# Shaping a nanobody against a Caenorhabditis DUF38 protein

The starting design is a 116-residue nanobody that sits against a mostly helical surface of its target, a DUF38 domain-containing protein from Caenorhabditis. All structures and binding effects here come from computation, with no experimental measurement.

Target: MLITILSSKINSSLIFQEPLDYNLEIDKTLLGIESAVRNQSDSEFSEFFSETFDASDWYRKFMGKLTQEQAETYSLSRFGDVKDGRSVQFTESIRMNETFTRRTPFDAVFIEVENERRVVIDSLTVHDGRYADEEDGGR

Starting nanobody: EVQLQASGGGLVQAGGSLRLSCAASRSDLKFLYQGWYRQAPGKQRELVASIFSDGNTNYPDSVKGRFAISRDNAENTVYLQMNSLKPEDTAVYYCNTFAGPNQDFWGQGTQVTVSS

Co-folded model of the target and the binder:
Amino acid sequence: MLITILSSKINSSLIFQEPLDYNLEIDKTLLGIESAVRNQSDSEFSEFFSETFDASDWYRKFMGKLTQEQAETYSLSRFGDVKDGRSVQFTESIRMNETFTRRTPFDAVFIEVENERRVVIDSLTVHDGRYADEEDGGR
Amino acid sequence: EVQLQASGGGLVQAGGSLRLSCAASRSDLKFLYQGWYRQAPGKQRELVASIFSDGNTNYPDSVKGRFAISRDNAENTVYLQMNSLKPEDTAVYYCNTFAGPNQDFWGQGTQVTVSS
């Protein structure tokens, strides 16, 4: 049987199986988190975190308390390129009121989602540890 | 489901220009990222232009200054203006729209052939 298999079924995974551009995929994830917080959606937010990260708990503690006005100003800004295999620093910014914008620098580790060609946050820590005091809202 | 229609490819002489278009089938799709990729035979697919929802654009050095990505929000269409084309720009060009984890869409591609 002489059948052109390539013409009948192109393996689309072959076209899209080159190595991930981790800076690009991280930026997509950060924008997705921004969108989820601005939409005030725990379920959308949770899609950008690994299954081992308790994203619902994080959302309830830090994002779900925001007013709609505050949530609409939520932004994430990556600082520098990916380091050491998938680590990156980014700054979280929220305008809390007319005179105060809360900025929290994070170190994050991203992992690939199996079969989905995207990355999610696997861990978050406040950069330099000394900003990680949850009592004062610095995280 | 969203369908992306890529068009505007063709045969052009070296030094010439083409404008690629990528139209989405849904006008209500809010994108986070849009990109143009290309793949030549026997090579890996590579990004050639990207635009984020905040308006930031990025280009690899191989096309910087020659290619420009833009978006017409009213037409829900992203464009790639390709100037000063070289034979090494010959490839199938694919558009991509990312609007979230389950909303990552790809066009079927349009052939660009640059003759010397």

Numbering runs sequentially along each chain, without an antibody scheme. The binder's L32 and Y33 (CDR1), F52 (CDR2) and F98 (CDR3) gather around target L24, D27, K28 and L31. Binder P101 (CDR3) rests on target E47, F48 and R118. From the framework, R45 and W106 touch target F16, and R45 forms a salt bridge with target E18.

Each step makes replacements in the binder, starting from the baseline, the best design so far.

## Step 1: F52L + N102R

F52 lies against target L24, D27 and L31, while N102 in CDR3 grazes target E47. In this binder, the pair is predicted to boost binding greatly, and the variant becomes the baseline.

The pose shifts, with L52 on target D27 and L31 and R102 making no steady contact. A smaller side chain at 52 may let the binder settle better, but the contacts do not explain the gain.

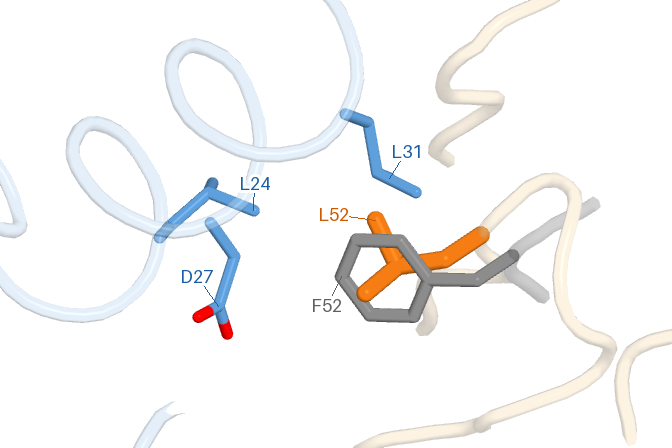
F52L beside target L24, D27 and L31, with the old side chain gray, the new one orange and target residues blue. In every panel, a dashed line is a polar contact in that particular model; some don't hold up in repeat predictions, and the text doesn't count them.

## Step 2: L32Y + F98Q

L32 touches target L31, and F98 lies along target K28. Given these replacements, the variant is expected to fall far short of the baseline.

No reliable pose emerges. Tyrosine may crowd the helix, or glutamine may be a poor partner for the lysine.

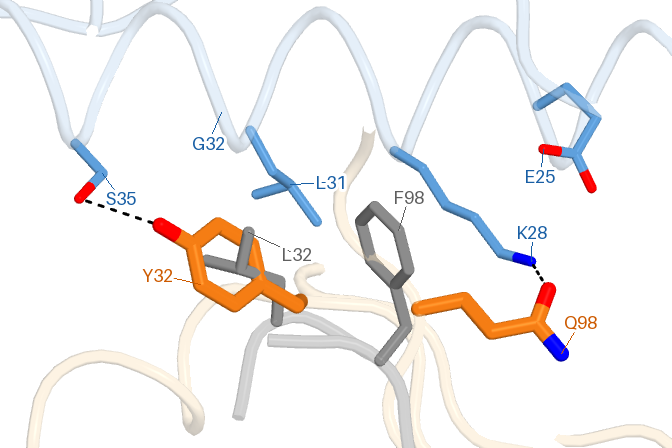
L32Y + F98Q near target K28, L31 and G32.

## Step 3: L32I + D54N

L32 rests on target L31, whereas D54 in CDR2 has no lasting contact. After these replacements, the binder shows a predicted gain in affinity, and both are carried forward.

I32 reaches target K28, L31 and G32, and N54 joins it on L31. Isoleucine's branching may fit the helix better, and a neutral amide is probably easier than a carboxylate to place beside leucine.

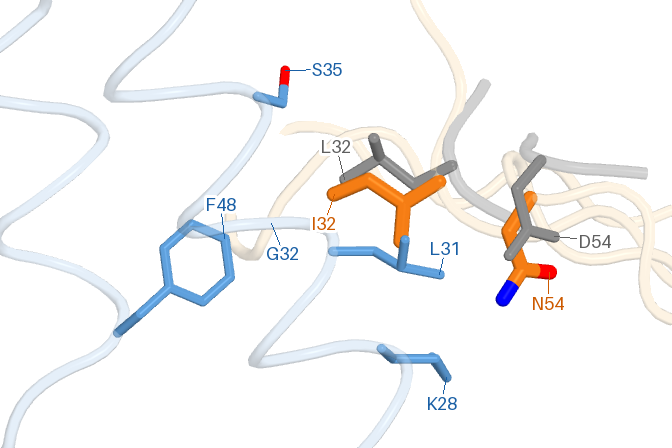
L32I + D54N with target K28, L31 and G32.

## Step 4: Y33M + P101R

Y33 spans target L24 and K28, and P101 sits on target E47, F48 and R118. Should this pair be adopted, the target is predicted to be held far more weakly.

The complex cannot be modelled with confidence. Exchanging two rings for flexible chains may loosen both patches.

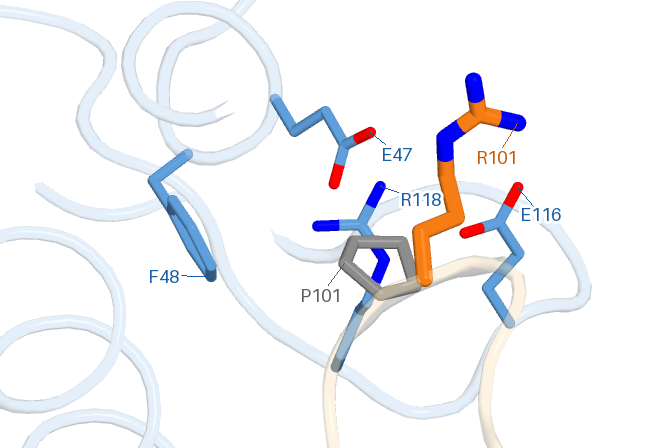
P101R near target E47, F48 and R118.

## Step 5: I32D + N54M

I32 contacts target K28, L31 and G32, and N54 shares L31. In this variant, modelled recognition of the target is much poorer.

The binder moves, leaving D32 skimming target L31, G32 and S35, and M54 without a steady partner. Binder Q39 gains a hydrogen bond to target E18, but this seems small compensation for putting a charge where nonpolar packing was.

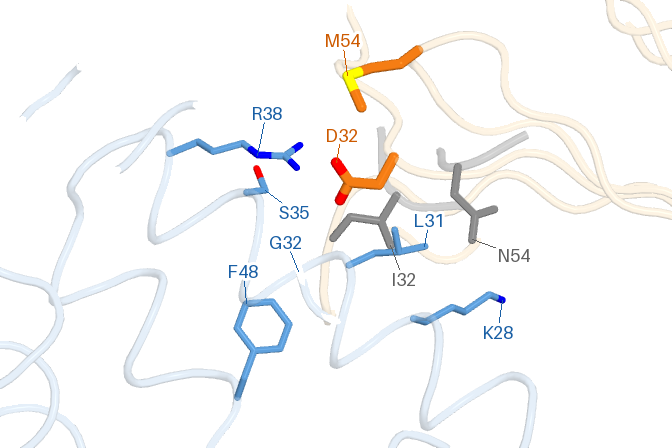
I32D + N54M around target K28, L31, G32 and S35.

## Step 6: Y33F + F98E

Y33 covers target L24 and K28, and F98 also leans on K28. Introduced together, the replacements give an improved computed affinity, and this design becomes the baseline.

F33 keeps the tyrosine's contacts, while E98 both lies along K28 and forms a salt bridge with it. The pose shifts, and framework Q44 gains a hydrogen bond to target Q17. Matching the lysine's charge is a plausible reason, though neither replacement is tested alone.

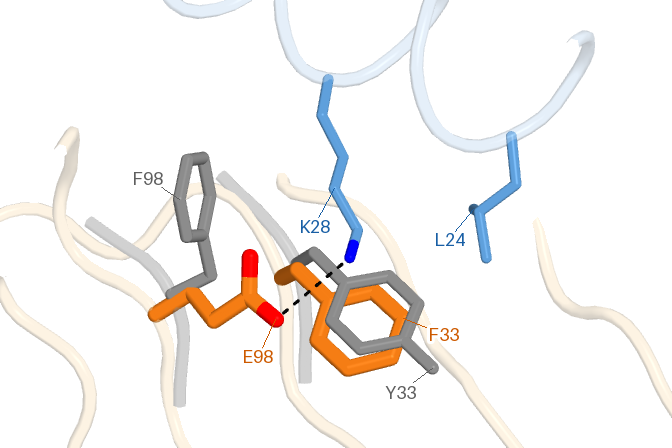
Y33F + F98E against target L24 and K28.

## Step 7: F33N + P101Y

F33 rests on target L24 and K28, and P101 on target E47, F48 and R118. This pair is predicted to reduce binding sharply.

The pose is left uncertain. Asparagine offers little nonpolar surface, and tyrosine may be too bulky for the proline's site.

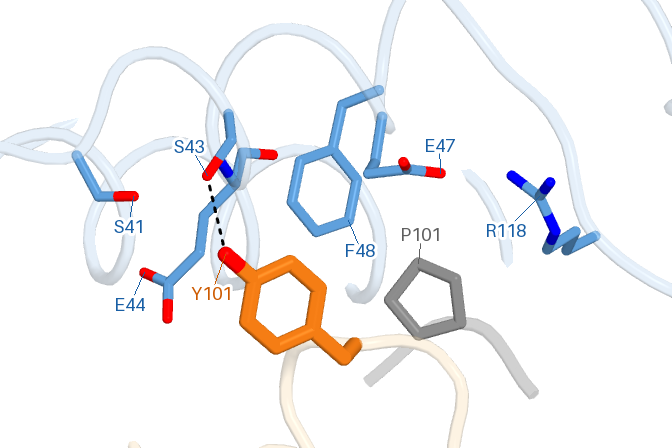
P101Y near target E47, F48 and R118.

## Step 8: F33V + S53M

F33 bridges target L24 and K28, while S53 in CDR2 only brushes target L31. The variant is expected to bind far less well than the baseline.

M53 packs against L31, but V33 retains only K28, and binder Q44 loses its hydrogen bond. Valine appears too short to cover the ring's footprint.

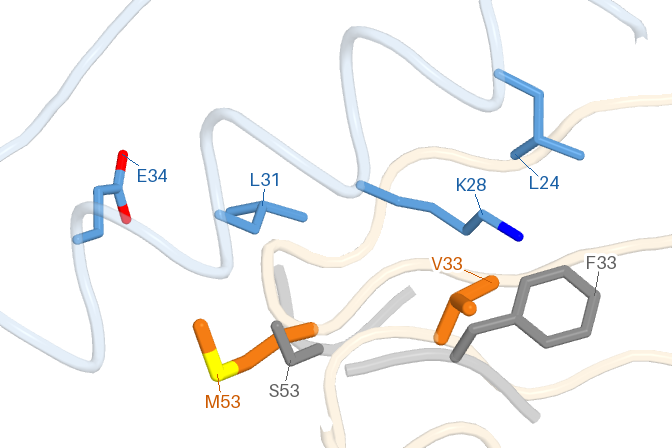
F33V + S53M with target L24, K28 and L31.

## Step 9: S53D + N54L

S53 lies at the edge of target L31, and N54 rests against it. After these replacements, the binder shows a large loss in predicted affinity.

No dependable pose is found. Aspartate may be unwelcome near target L31 and E34, or the loop may need its small polar residues.

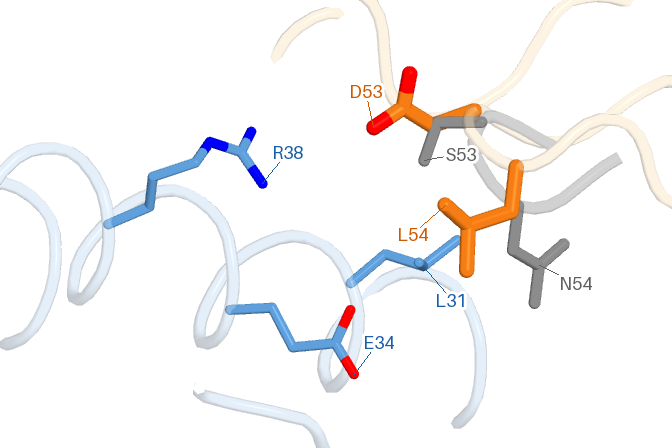
S53D + N54L near target L31, E34 and R38.

## Step 10: K30T + N54V

K30 in CDR1 grazes target N39, and N54 touches target L31. With this pair, the target is predicted to be held more weakly.

T30 brushes target S35, V54 keeps L31, and binder Q44's hydrogen bond disappears. A more hydrophobic residue at 54 brings no evident benefit, although K30T could account for the loss.

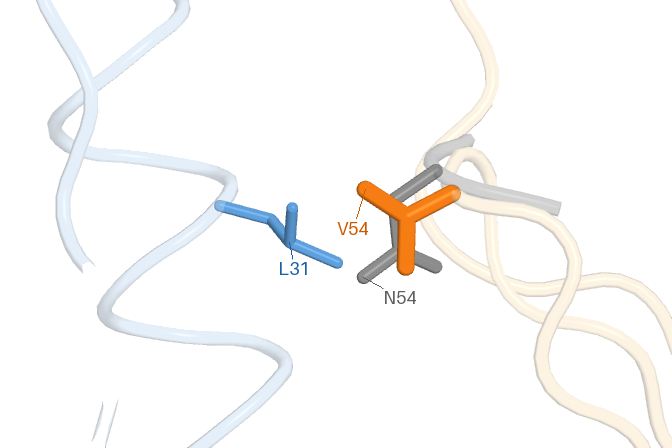
N54V beside target L31.

## Step 11: I32W + N54F

I32 lies on target K28 and L31, with N54 also on L31. Modelled recognition is far poorer in this variant.

There is no convincing pose to inspect. Two large rings probably overfill the space around the helix, in keeping with the result for tyrosine at 32.

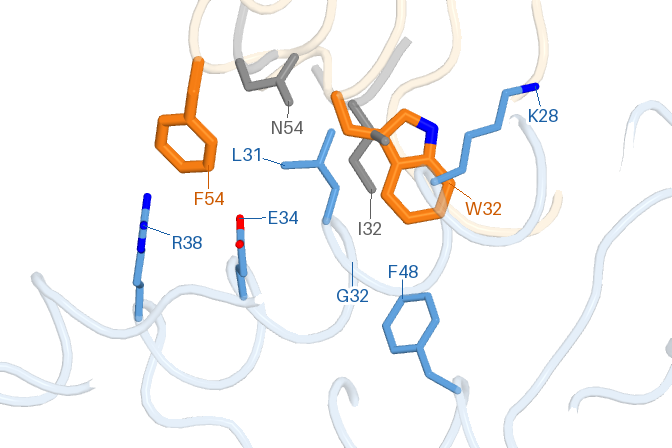
I32W + N54F around target K28, L31 and G32.

## Step 12: L52F + S53D

L52 now rests on target L31 alone, which S53 skims. These replacements severely compromise the computed affinity.

F52 reaches target D27, K28 and L31, but D53 finds no steady partner. The shifted pose takes binder N54 off L31, breaks the Q44 hydrogen bond and brings binder E98 near target E25. The ring's wider reach may come at the cost of displaced neighbours and charge repulsion.

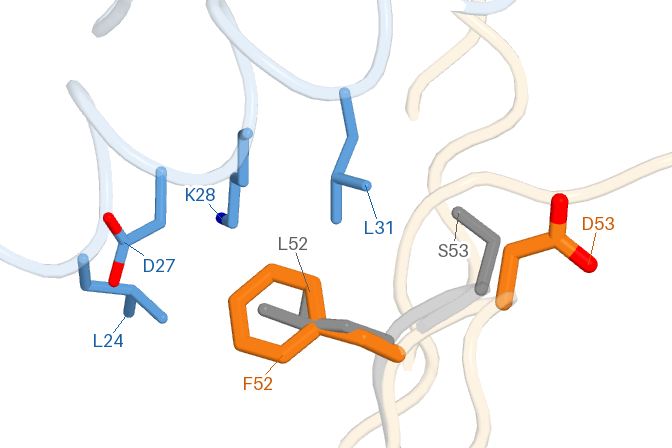
L52F + S53D with target D27, K28 and L31.

## Step 13: K30H + P101Q

K30 is in light contact with target N39, and P101 nestles against target E47, F48 and R118. In this binder, the pair is predicted to weaken binding greatly.

H30 grazes target S35 and N39. Q101 leaves the proline's site to hydrogen-bond with target E44. Binder R102 trades packing on target E116 for R118, and binder Q44's hydrogen bond is lost. The new polar contact seemingly cannot replace the proline's packing.

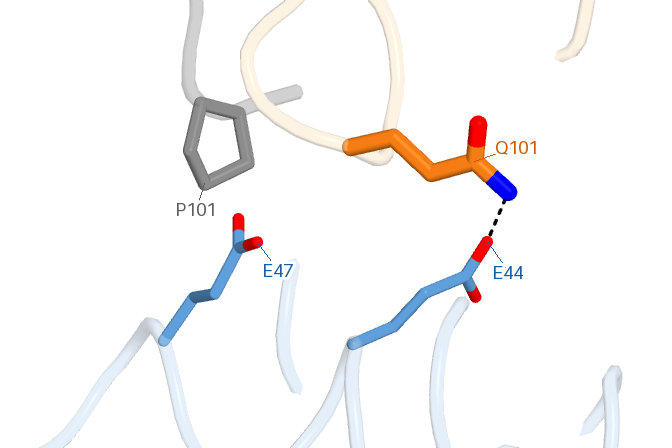
P101Q with target E44 and E47, the old binder laid onto the new pose.

## Step 14: L52P + R102F

L52 touches target L31. In the current pose, R102 forms salt bridges with target E47 and E116, despite the like charge of target R118 nearby. The variant is expected to fall well below the baseline.

Its placement is unresolved. Phenylalanine cannot pair with the glutamates, and proline may distort CDR2.

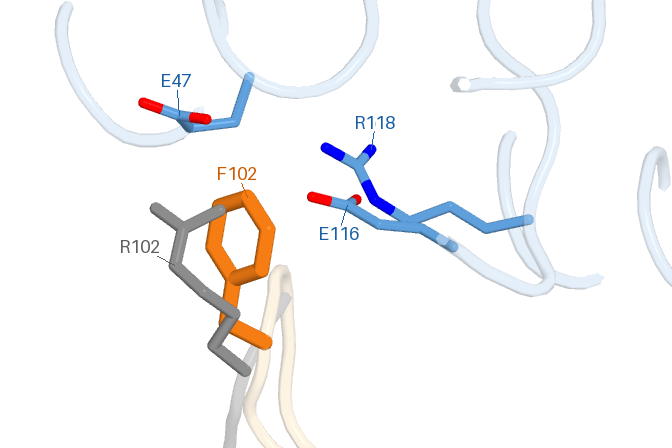
R102F near target E47, E116 and R118.

## Step 15: L52G + P101I

L52 leans on target L31, and P101 on target E47, F48 and R118. After these replacements, predicted affinity drops.

I101 preserves the proline's contacts, but G52 scarcely reaches L31. As the pose shifts, binder R45 pairs with target E18 and binder L47 meets target L24, while binder I32 leaves K28 and the Q44 hydrogen bond breaks. Retained packing at 101 may be why the loss is not larger.

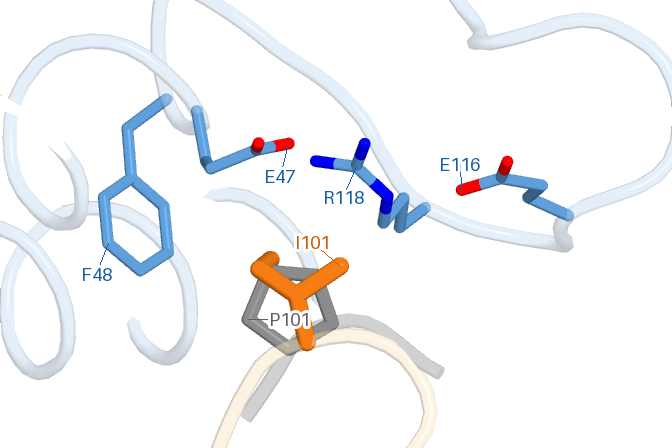
P101I against target E47, F48 and R118.

## Step 16: F33L + L52I

F33 contacts target L24 and K28, and L52 contacts target L31. Should both be replaced in this way, the target is expected to be held much more weakly.

The new residues keep the same partners, yet the pose shifts and binder Q44's hydrogen bond is lost. The contacts explain little here, suggesting that exact shape matters.

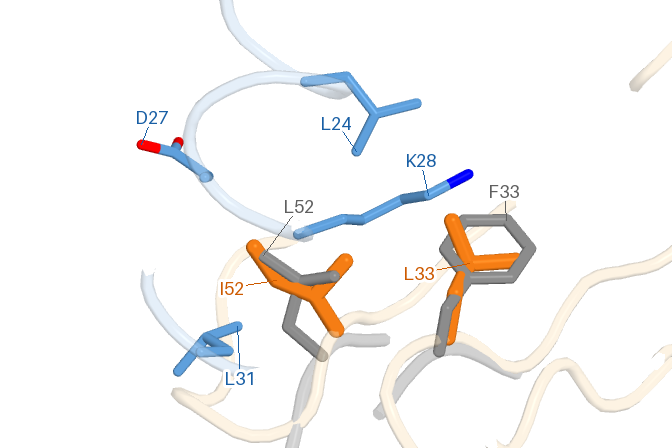
F33L + L52I with target L24, K28 and L31.

## Step 17: L52S + P101R

L52 sits on target L31, and P101 on target E47, F48 and R118. In this variant, predicted recognition is far poorer.

S52 still touches L31, and R101 forms a salt bridge with E47 but abandons F48 and R118. The binder shifts: its Y37 hydrogen-bonds to target K28 and its Q44 moves from target Q17 to E18, while I32 leaves K28 and N54 leaves L31. Lost packing probably outweighs the new polar bonds.

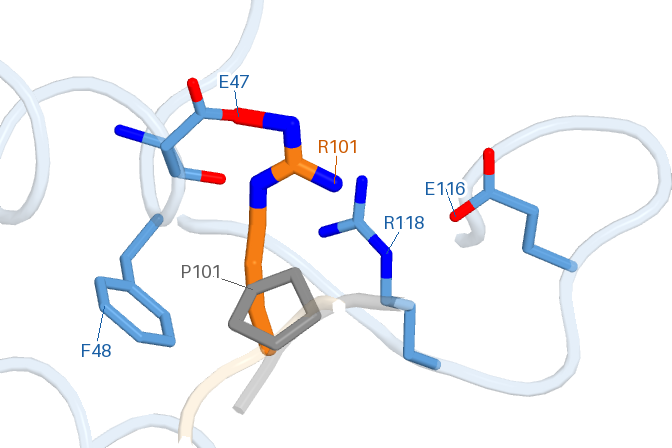
P101R near target E47, F48 and R118.

## Step 18: F33V + L52M

F33 lies across target L24 and K28, and L52 against target L31. The pair gives a much lower computed affinity.

M52 spreads over target L24, D27, K28 and L31, whereas V33 again misses L24. Wider contact from 52 apparently cannot stand in for the ring at 33.

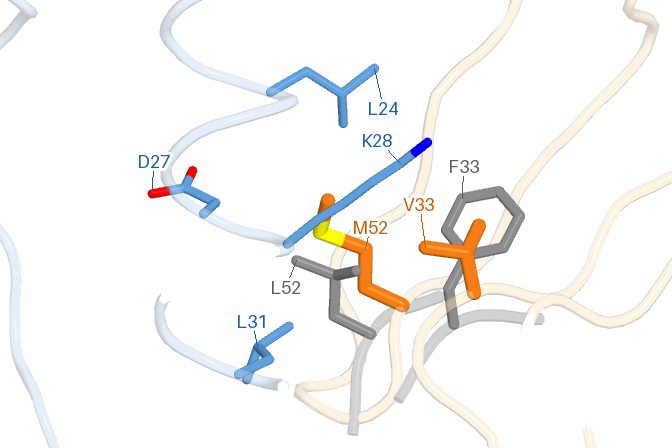
F33V + L52M with target L24, D27, K28 and L31.

## What the target wants

The best design is that of step 6, carrying L32I + Y33F + F52L + D54N + F98E + N102R. It is predicted to bind far better than the start, with a confidently modelled interface.

Final nanobody: EVQLQASGGGLVQAGGSLRLSCAASRSDLKFIFQGWYRQAPGKQRELVASILSNGNTNYPDSVKGRFAISRDNAENTVYLQMNSLKPEDTAVYYCNTEAGPRQDFWGQGTQVTVSS

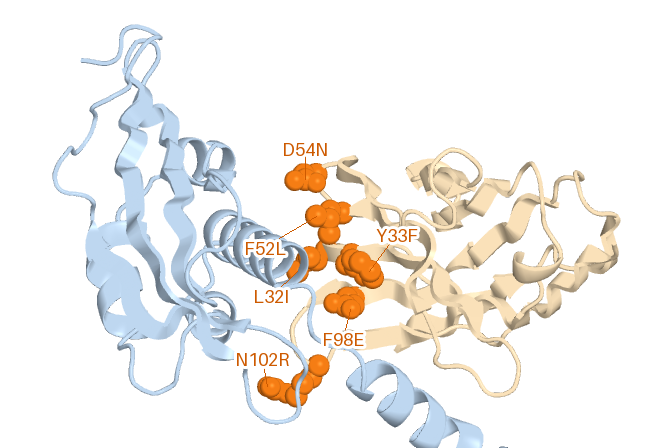
The final complex, with the target pale blue, the binder pale orange and side chains that differ from the start as orange spheres.

Because the replacements come in pairs, preferences at single positions remain inferences. Around target L24, K28 and L31, the predictions favor a closely fitted nonpolar cluster on the binder: isoleucine at 32, an aromatic ring at 33 and leucine at 52. Small neutral polar residues, S53 and N54, border it, and glutamate at 98 pairs with target K28.

At the second patch, they favor compact proline at 101 against target E47, F48 and R118, and arginine at 102 to reach target E47 and E116. The framework adds Q44 on target Q17 and R45 on target I15.

The predictions argue against large rings or aspartate at 32, losing the ring at 33, aspartate at 53, hydrophobic residues at 54, and long polar or aromatic side chains at 101. Extra contacts tend not to help when they displace this packing.